# YCII-related domain protein: minibinder variant notes

The surface covered by the binder is a greasy groove with a charged rim. Strands of the target form its floor, helices and a loop form its walls, and aromatic and sulfur-containing side chains line much of it. Acidic residues sit around the edge. The target is a YCII-related domain protein from Actinomycetes, and the binder is a 69-residue helical minibinder. Every structure and every outcome on this page was computed, not measured, so whether any of these designs really binds is unknown.

Target sequence: MKYLLIMHMDPALWESLAAERQQEVFDGHDTFQEVIRESGEMVVTKALDFPVNTVTVKVRNGAVETAQGPYVPHESFLCGYYVVDVPSKERAVELAALIPDAKLTAVEVREVIHEAGAVV

Starting binder sequence: SPPASPEEIARARAELEEALRELEAREGSVSPMNVFMIRLSLAGLERNLRTPEKAEAVAEPMRRKLRRQ

Folding the sequences together gives this model.
């Protein structure tokens, strides 16, 4: 079964951390990636650009409308994710708890219920 | 505290950019979240939300670790 482990970031929180705590986050991601790579559970990981660089696109009555920024603004934002292939939801939750962001903000665990076509 | 000088800011930026380059150059391994965190730290430095000392305190240990690998 595949799950998205979804990280969120709050820039104010990040800057409030002492440098040692920030280094623990860097090391924690390195360690986590090694754990899931060695176990064969890692599928892919991606990091995303800042929300200020987001373009939201709508089509209304055949007209394309664009807006700068995310569709639903929030002080914390989706900054990246892992996709893991695991035997159970319980294993996905165990892995999410190892991600450093779980101690700072949160990690969402969401099942991939279907996939089709070319995966990027 | 007095504001950091342009030279202090430029040095701290160069340290973070070097850490970013070294991280991205690793064979067989890319750390997207670490790339993101370095970019977030650079944005903080550019907006005077992060001091040069704090930027160096994050960048230098990472660069040492990457060079040993």
């Amino acid at each position: 079964m595949k799950y998205l482990l979804i990280m969120h970031m709050d820039p104010a929180l990040w800057e409030s951390l002492a440098a040692e705590r920030q280094q623990e986050v860097f090391d924690g991601h390195d360690t986590f990636q090694e754990v899931i790579r060695e176990s064969g559970e890692m599928v892919v990981t991606k990091a995303l650009d800042f929300p200020v660089n987001t373009v939201t696109v709508k089509v209304r009555n055949g007209a394309v409308e664009t807006a700068q920024g995310p569709y639903v603004p929030h002080e914390s934002f989706l900054c990246g994710y892992y996709v893991v292939d695991v035997p159970s939801k319980e294993r996905a939750v165990e892995l999410a708890a190892l991600i450093p962001d779980a101690k700072l903000t949160a990690v969402e665990v969401r099942e991939v219920i279907h996939e089709a076509g070319a995966v990027v | 505290s007095p504001p950091a000088s342009p030279e202090e800011i430029a040095r701290a930026r160069a340290e973070l950019e070097e850490a970013l380059r070294e991280l991205e150059a690793r064979e067989g391994s890319v750390s997207p979240m670490n790339v993101f965190m370095i970019r977030l730290s650079l944005a903080g430095l550019e907006r005077n939300l992060r001091t040069p000392e704090k930027a160096e305190a994050v960048a230098e240990p990472m660069r040492r670790k990457l060079r040993r690998q």

In the starting model, the binder's helix 2 filled the groove. M33, F36, M37 and L40 lay against target residues including M7, M9, W14, F26, F50, F77 and C79. Helix 3 ran along the target's helices, with V58 and M62 against F26 and K65 near the acidic D27 and D30. The loop between these helices put R50 beside the target's E15. Each variant below was built on the running best at that point.

## 1. L40W/V58I

This double mutation was predicted to be harmful, and the starting design stayed the running best. Binder L40, on helix 2, had packed against target M9, P11, W14 and F50, while V58, on helix 3, had touched A19, Q22 and F26. The model gave no dependable placement for either new side chain. Both are larger than the originals, so crowding is a possible reason, but the two effects cannot be separated.

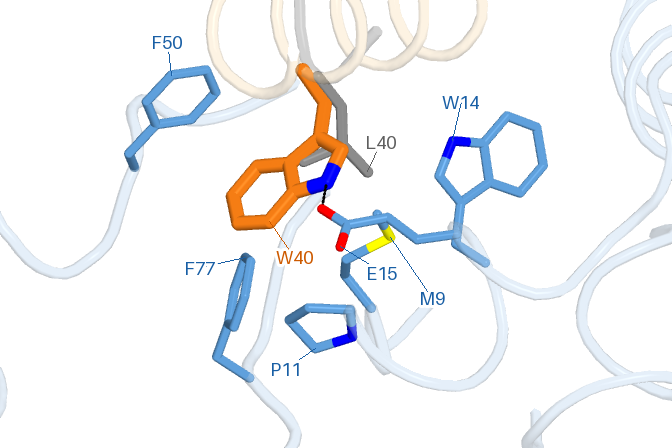
Close-up of L40W, with the old side chain in gray, the new one in orange and target residues M9, P11, W14, E15, F50 and F77 in blue. Only one of the repeated predictions is pictured each time, with dashes for its possible hydrogen bonds; only those that persist from model to model count as bonds in the text.

## 2. N34F

Predicted affinity fell sharply with this single mutation, which was not kept. On helix 2, binder N34 had hydrogen-bonded to the backbone of target F26 and to D30, while also packing against F26. Phenylalanine's side chain cannot form ordinary hydrogen bonds of that kind, which probably contributed to the loss. The variant's own contacts could not be read reliably.

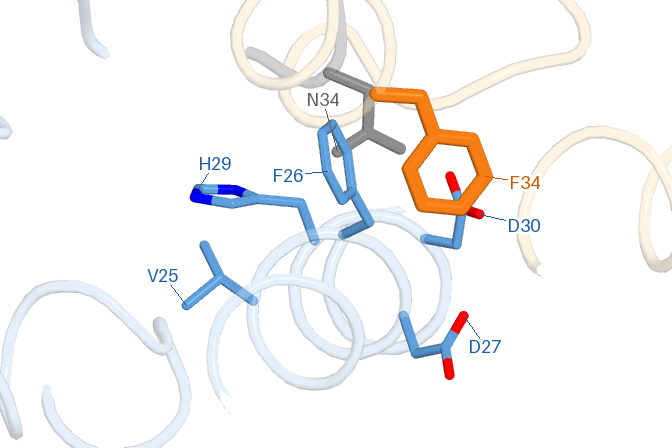
Close-up of N34F laid onto the earlier design's pose, with target residues V25, F26, D27, H29 and D30.

## 3. P32I/S41H

Predicted binding was greatly reduced by this pair, and the running best did not change. P32, at the start of helix 2, had rested on target T45, K46 and A47. S41, further along the same helix, had hydrogen-bonded to W14. Both replacements are bulkier, which may have disturbed a close fit, but no trustworthy pose showed where they went or which did more harm.

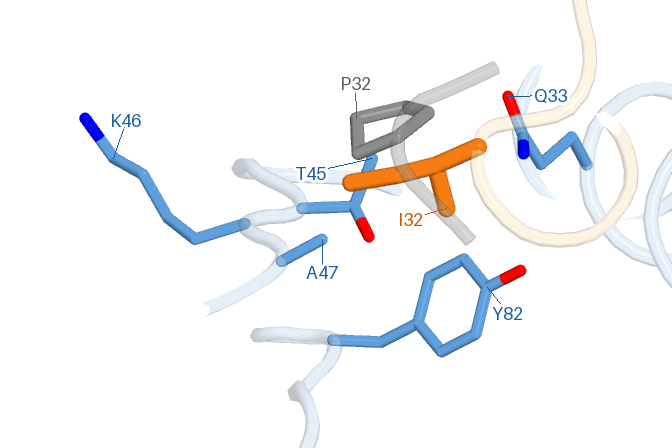
Close-up of P32I laid onto the earlier design's pose, with target residues Q33, T45, K46, A47 and Y82.

## 4. P61H

This mutation was predicted to be advantageous, and the variant became the running best. P61, on helix 3, had only skimmed target Q23. H61 packed against Q23 and hydrogen-bonded to D27. A polar ring beside an acidic residue is a plausible source of the gain. Elsewhere, binder M37 exchanged contact with M9 for V25, and V58 lost A19.

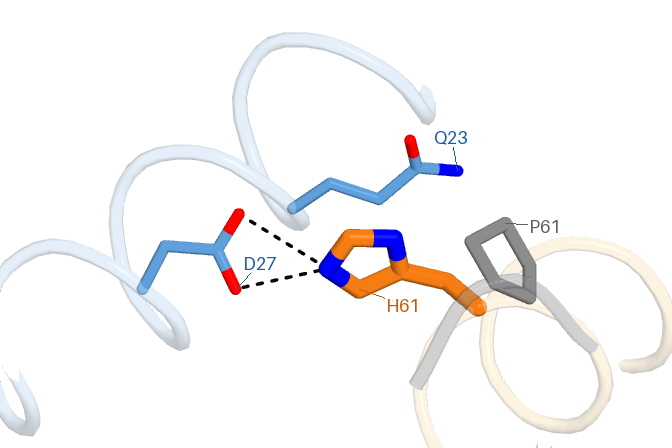
Close-up of P61H, with target residues Q23 and D27.

## 5. R39Y/V58S

The pair was predicted to be severely damaging, so P61H remained the running best. Binder R39, on helix 2, had been only marginally close to target F50, whereas V58, on helix 3, had packed against F26. Serine is smaller and more polar than valine, so weaker packing there may have contributed. With no reliable pose and two simultaneous changes, the cause stays open.

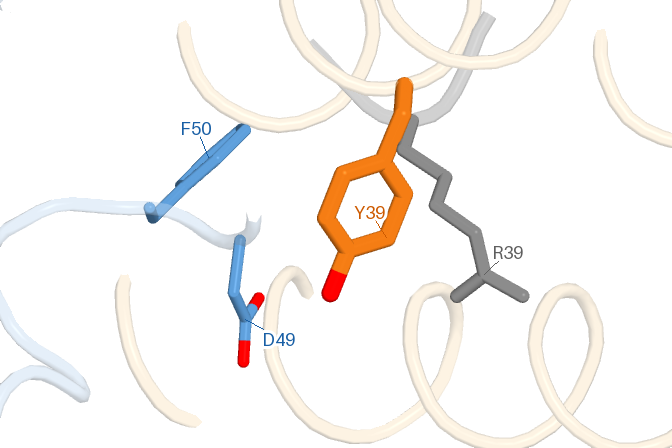
Close-up of R39Y, with target residues D49 and F50.

## 6. L49G/R50M

Together these mutations were predicted to be helpful, and they were carried forward. Both lie in the loop between helices 2 and 3. L49 had been near target E15 without much contact, and G49 was no different. R50 had formed a salt bridge with E15 and a hydrogen bond to Q22; M50 kept only packing against E15. Meanwhile, binder R47 gained a salt bridge with E15, K54 packed against Q22, and M33 reached G80. The new R47 pairing may have offset the lost one, though the share owed to each mutation is unknown.

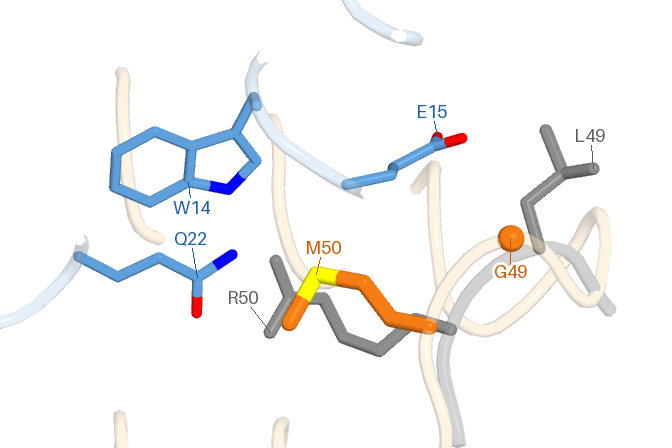
Close-up of R50M and L49G, with target residues W14, E15 and Q22.

## 7. E27K

Predicted binding was essentially unchanged, and the mutation was not adopted. E27 sits in the loop before helix 2 and had no steady contact with the target; nor did K27. Even a full reversal of charge probably mattered little because the position lies away from the modelled interface.

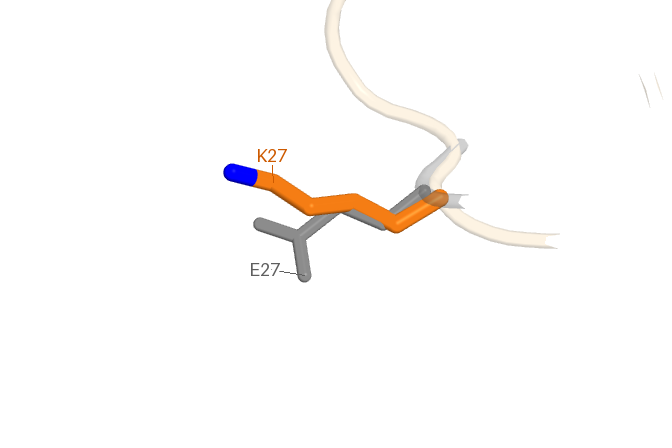
Close-up of E27K, where no target residue is close enough to be drawn.

## 8. N34V/K54N

Predicted affinity dropped steeply, and the running best stood. V34 still packed against target F26 but lost asparagine's hydrogen bond to D30. On helix 3, K54 had hydrogen-bonded to the backbone of E15 and L17 and packed against A19 and Q22; N54 kept only the A19 contact. Asparagine's shorter side chain may not have reached as far. Binder M50 also lost E15, and the two mutations were not tested apart.

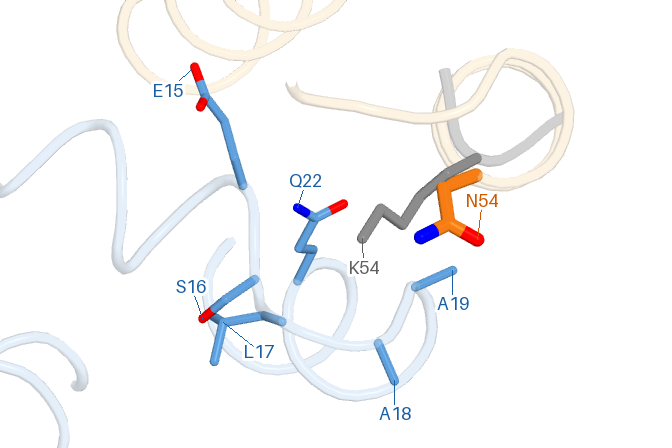
Close-up of K54N, with target residues E15, S16, L17, A18, A19 and Q22.

## 9. V30H/M37Y

This combination was predicted to be beneficial and became the running best. In the loop before helix 2, V30 had packed against target D30; H30 kept that contact and added a hydrogen bond. On helix 2, Y37 retained M37's packing against M9, W14, V25 and F26, then added H29 and a hydrogen bond to D101. Tyrosine pairs an aromatic ring with a polar hydroxyl, which suits such a mixed setting. Binder F36 and L40 both lost contact with M9. The trial did not show how much each mutation contributed.

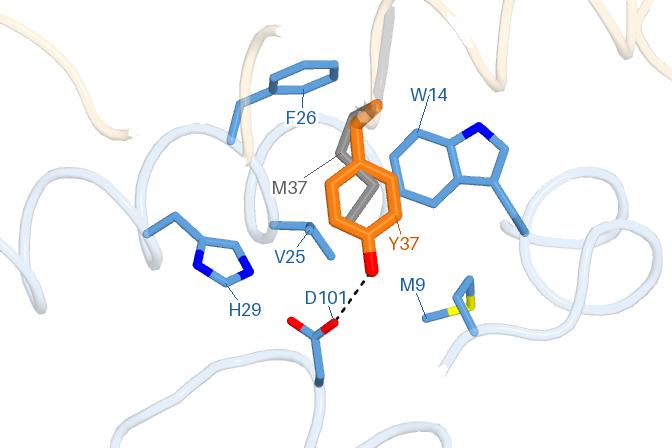
Close-up of M37Y, with target residues M9, W14, V25, F26, H29 and D101.

## 10. N34R/F36Y

Predicted binding was much reduced, and neither mutation was retained. R34 exchanged N34's hydrogen bond to target D30 for a salt bridge and kept its packing on F26. Nearby, however, H30 lost its contacts with D30. Y36 held on to F50 and C79 but lost F77. Tyrosine's added hydroxyl may fit poorly in that greasy patch, although the pair does not isolate its effect. The new salt bridge did not rescue the variant.

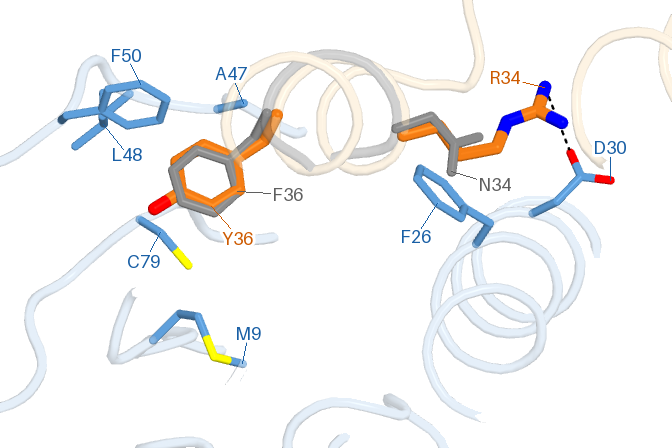
Close-up of F36Y and N34R, with target residues M9, F26, D30, A47, L48, F50 and C79.

## 11. P32A

The mutation was predicted to be tolerated, with binding about level, and the running best was left as it was. P32 had packed against target T45 and K46, while A32 was only marginally close to Q33, T45 and A47. Alanine's smaller side chain accounts for the thinner contact, which the prediction suggests was not critical.

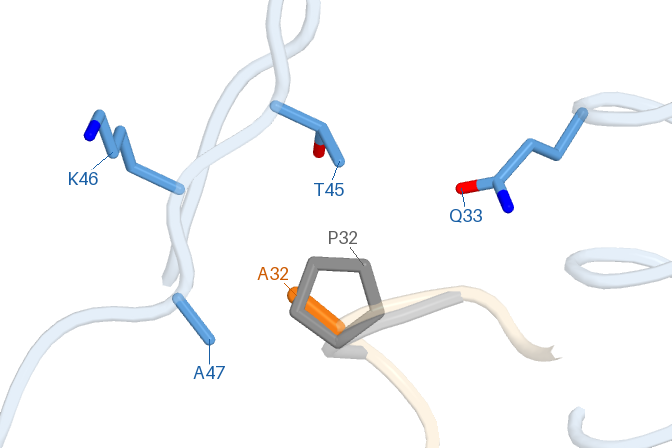
Close-up of P32A, with target residues Q33, T45, K46 and A47.

## 12. M33L/Y37G

Predicted affinity fell, and the running best was unchanged. L33 kept M33's contacts with target M7, H29, C79 and Y82 but lost A47 and G80. G37 retained only marginal proximity to W14 and F26, without Y37's hydrogen bond to D101. Glycine has no side chain to fill the space left by the ring, a likely part of the loss, though M33L may also have contributed.

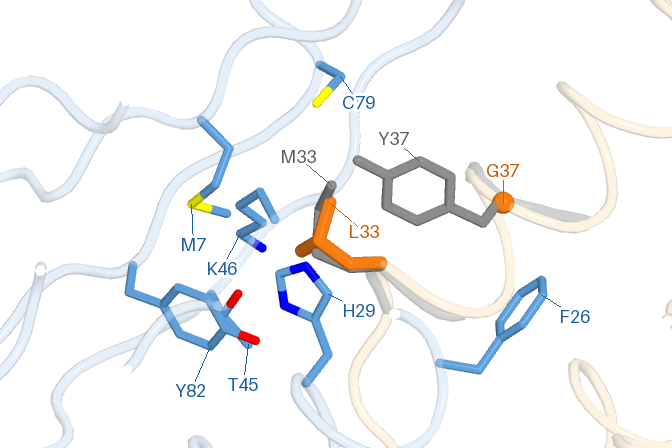
Close-up of M33L and Y37G, with target residues M7, F26, H29, T45, K46, C79 and Y82.

## 13. L40T

This single mutation was predicted to be harmful and was set aside. L40 had packed against target P11, W14 and F50; T40 kept the latter two but lost P11. Threonine is smaller and more polar than leucine, which plausibly weakened this greasy contact. Binder F36 regained M9, but that did not restore predicted binding.

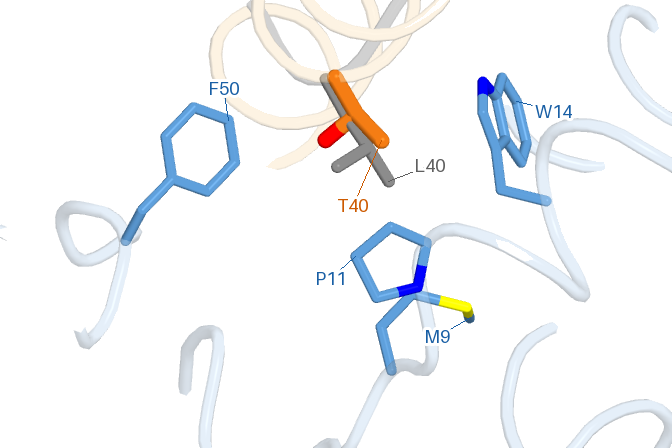
Close-up of L40T, with target residues M9, P11, W14 and F50.

## 14. G44D

Predicted binding was drastically reduced, and G44 was kept. This helix 2 position had lain near target E15 with little contact. D44 put a second negative charge close to that residue, so repulsion is a reasonable explanation. Contacts from L40 to P11 and from M50 to E15 also disappeared.

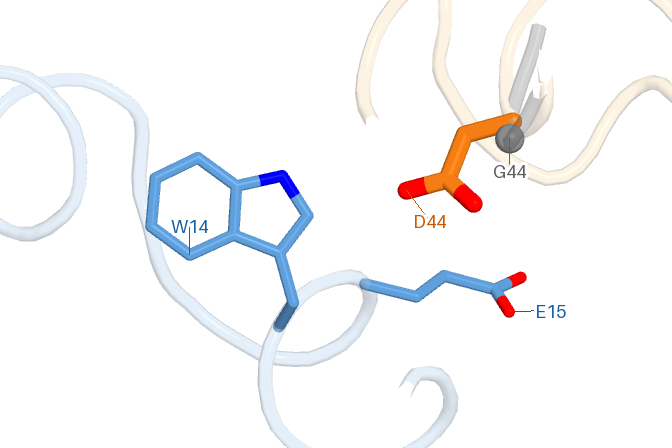
Close-up of G44D, with target residues W14 and E15.

## 15. M33E/Y37E

The double mutation was predicted to be highly damaging, and the running best held. E33 gained hydrogen bonds to target Q33, T45 and Y82 but lost packing on A47, C79 and G80. E37 hydrogen-bonded to H29, yet lost M9 and V25 and sat near the like-charged D101. Placing acidic groups in a largely greasy groove probably cost more than the new hydrogen bonds returned. The separate effects remain unknown.

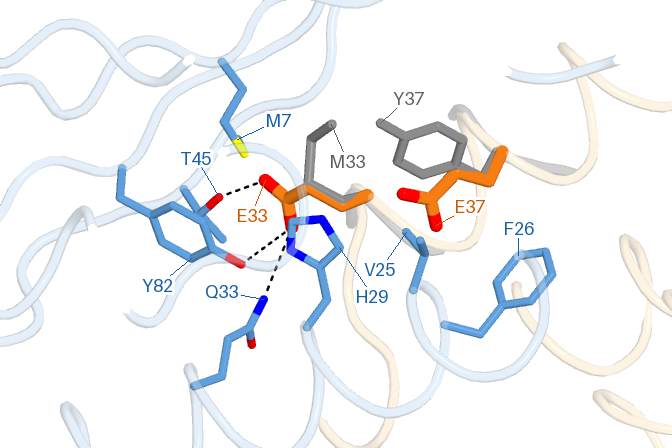
Close-up of M33E and Y37E, with target residues M7, V25, F26, H29, Q33, T45 and Y82.

## 16. Y37V

Predicted affinity fell sharply with this lone mutation, which was not kept. V37 still packed against target W14 and F26 but lost M9, V25, H29 and the hydrogen bond to D101. Valine has neither tyrosine's size nor its hydroxyl, a likely reason for the drop. Binder H30 also lost its contacts with D30, while F36 and L40 regained M9.

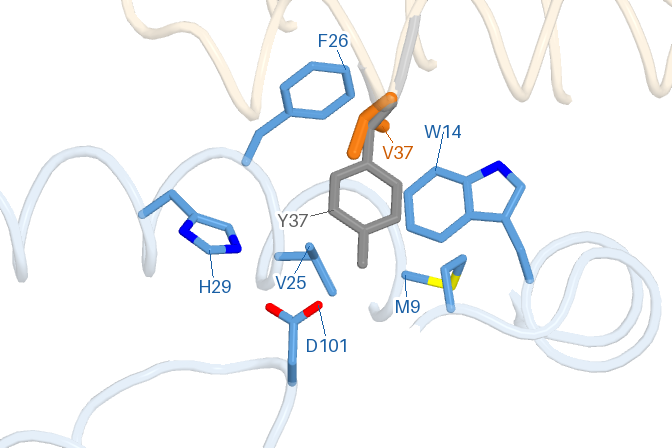
Close-up of Y37V, with target residues M9, W14, V25, F26, H29 and D101.

## The overall best

The best design carried V30H, M37Y, L49G, R50M and P61H, and its predicted binding was far better than that of the starting design.

Final binder sequence: SPPASPEEIARARAELEEALRELEAREGSHSPMNVFYIRLSLAGLERNGMTPEKAEAVAEHMRRKLRRQ

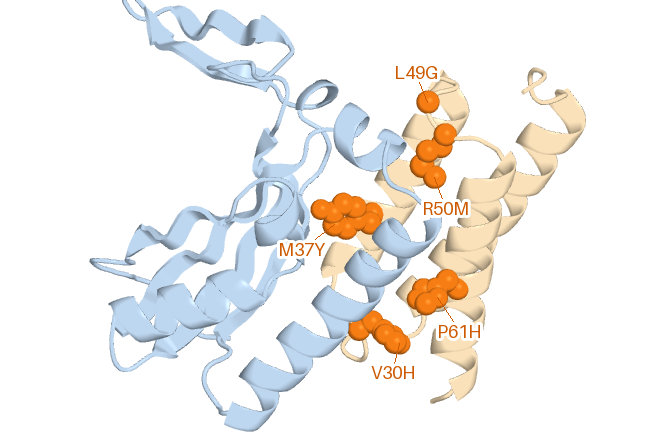
The whole final complex, with the target in pale blue, the binder in pale orange and the side chains that differ from the start as orange spheres.

## What this target wants from a binder

The predictions favor a greasy helix 2 with polar groups at chosen points. Position 37 carried much of the interface: tyrosine both packed in the groove and reached D101, and valine alone was much worse. Leucine suited position 40, where threonine alone was harmful. Methionine at 33 and phenylalanine at 36 matched their greasy surroundings, though their replacements were tested only alongside other mutations.

At position 34, the predictions favor asparagine, which can both touch F26 and hydrogen-bond to D30. Phenylalanine alone was strongly unfavorable; valine and arginine also appeared in poor variants, but with other changes. Histidine at 61 was favored beside D27. Histidine at 30 looked promising near D30, but arrived together with Y37. A long, basic side chain at 54 could reach the backbone of E15 and L17, although its importance was not isolated.

Near E15, the advice is to avoid added negative charge, as at position 44, and to keep R47 available for a salt bridge. Position 32 accepted alanine, and position 27 accepted a charge reversal, so both offer some freedom. The general caution is against trading well-packed greasy side chains for small or acidic ones, even when the model shows new hydrogen bonds in return.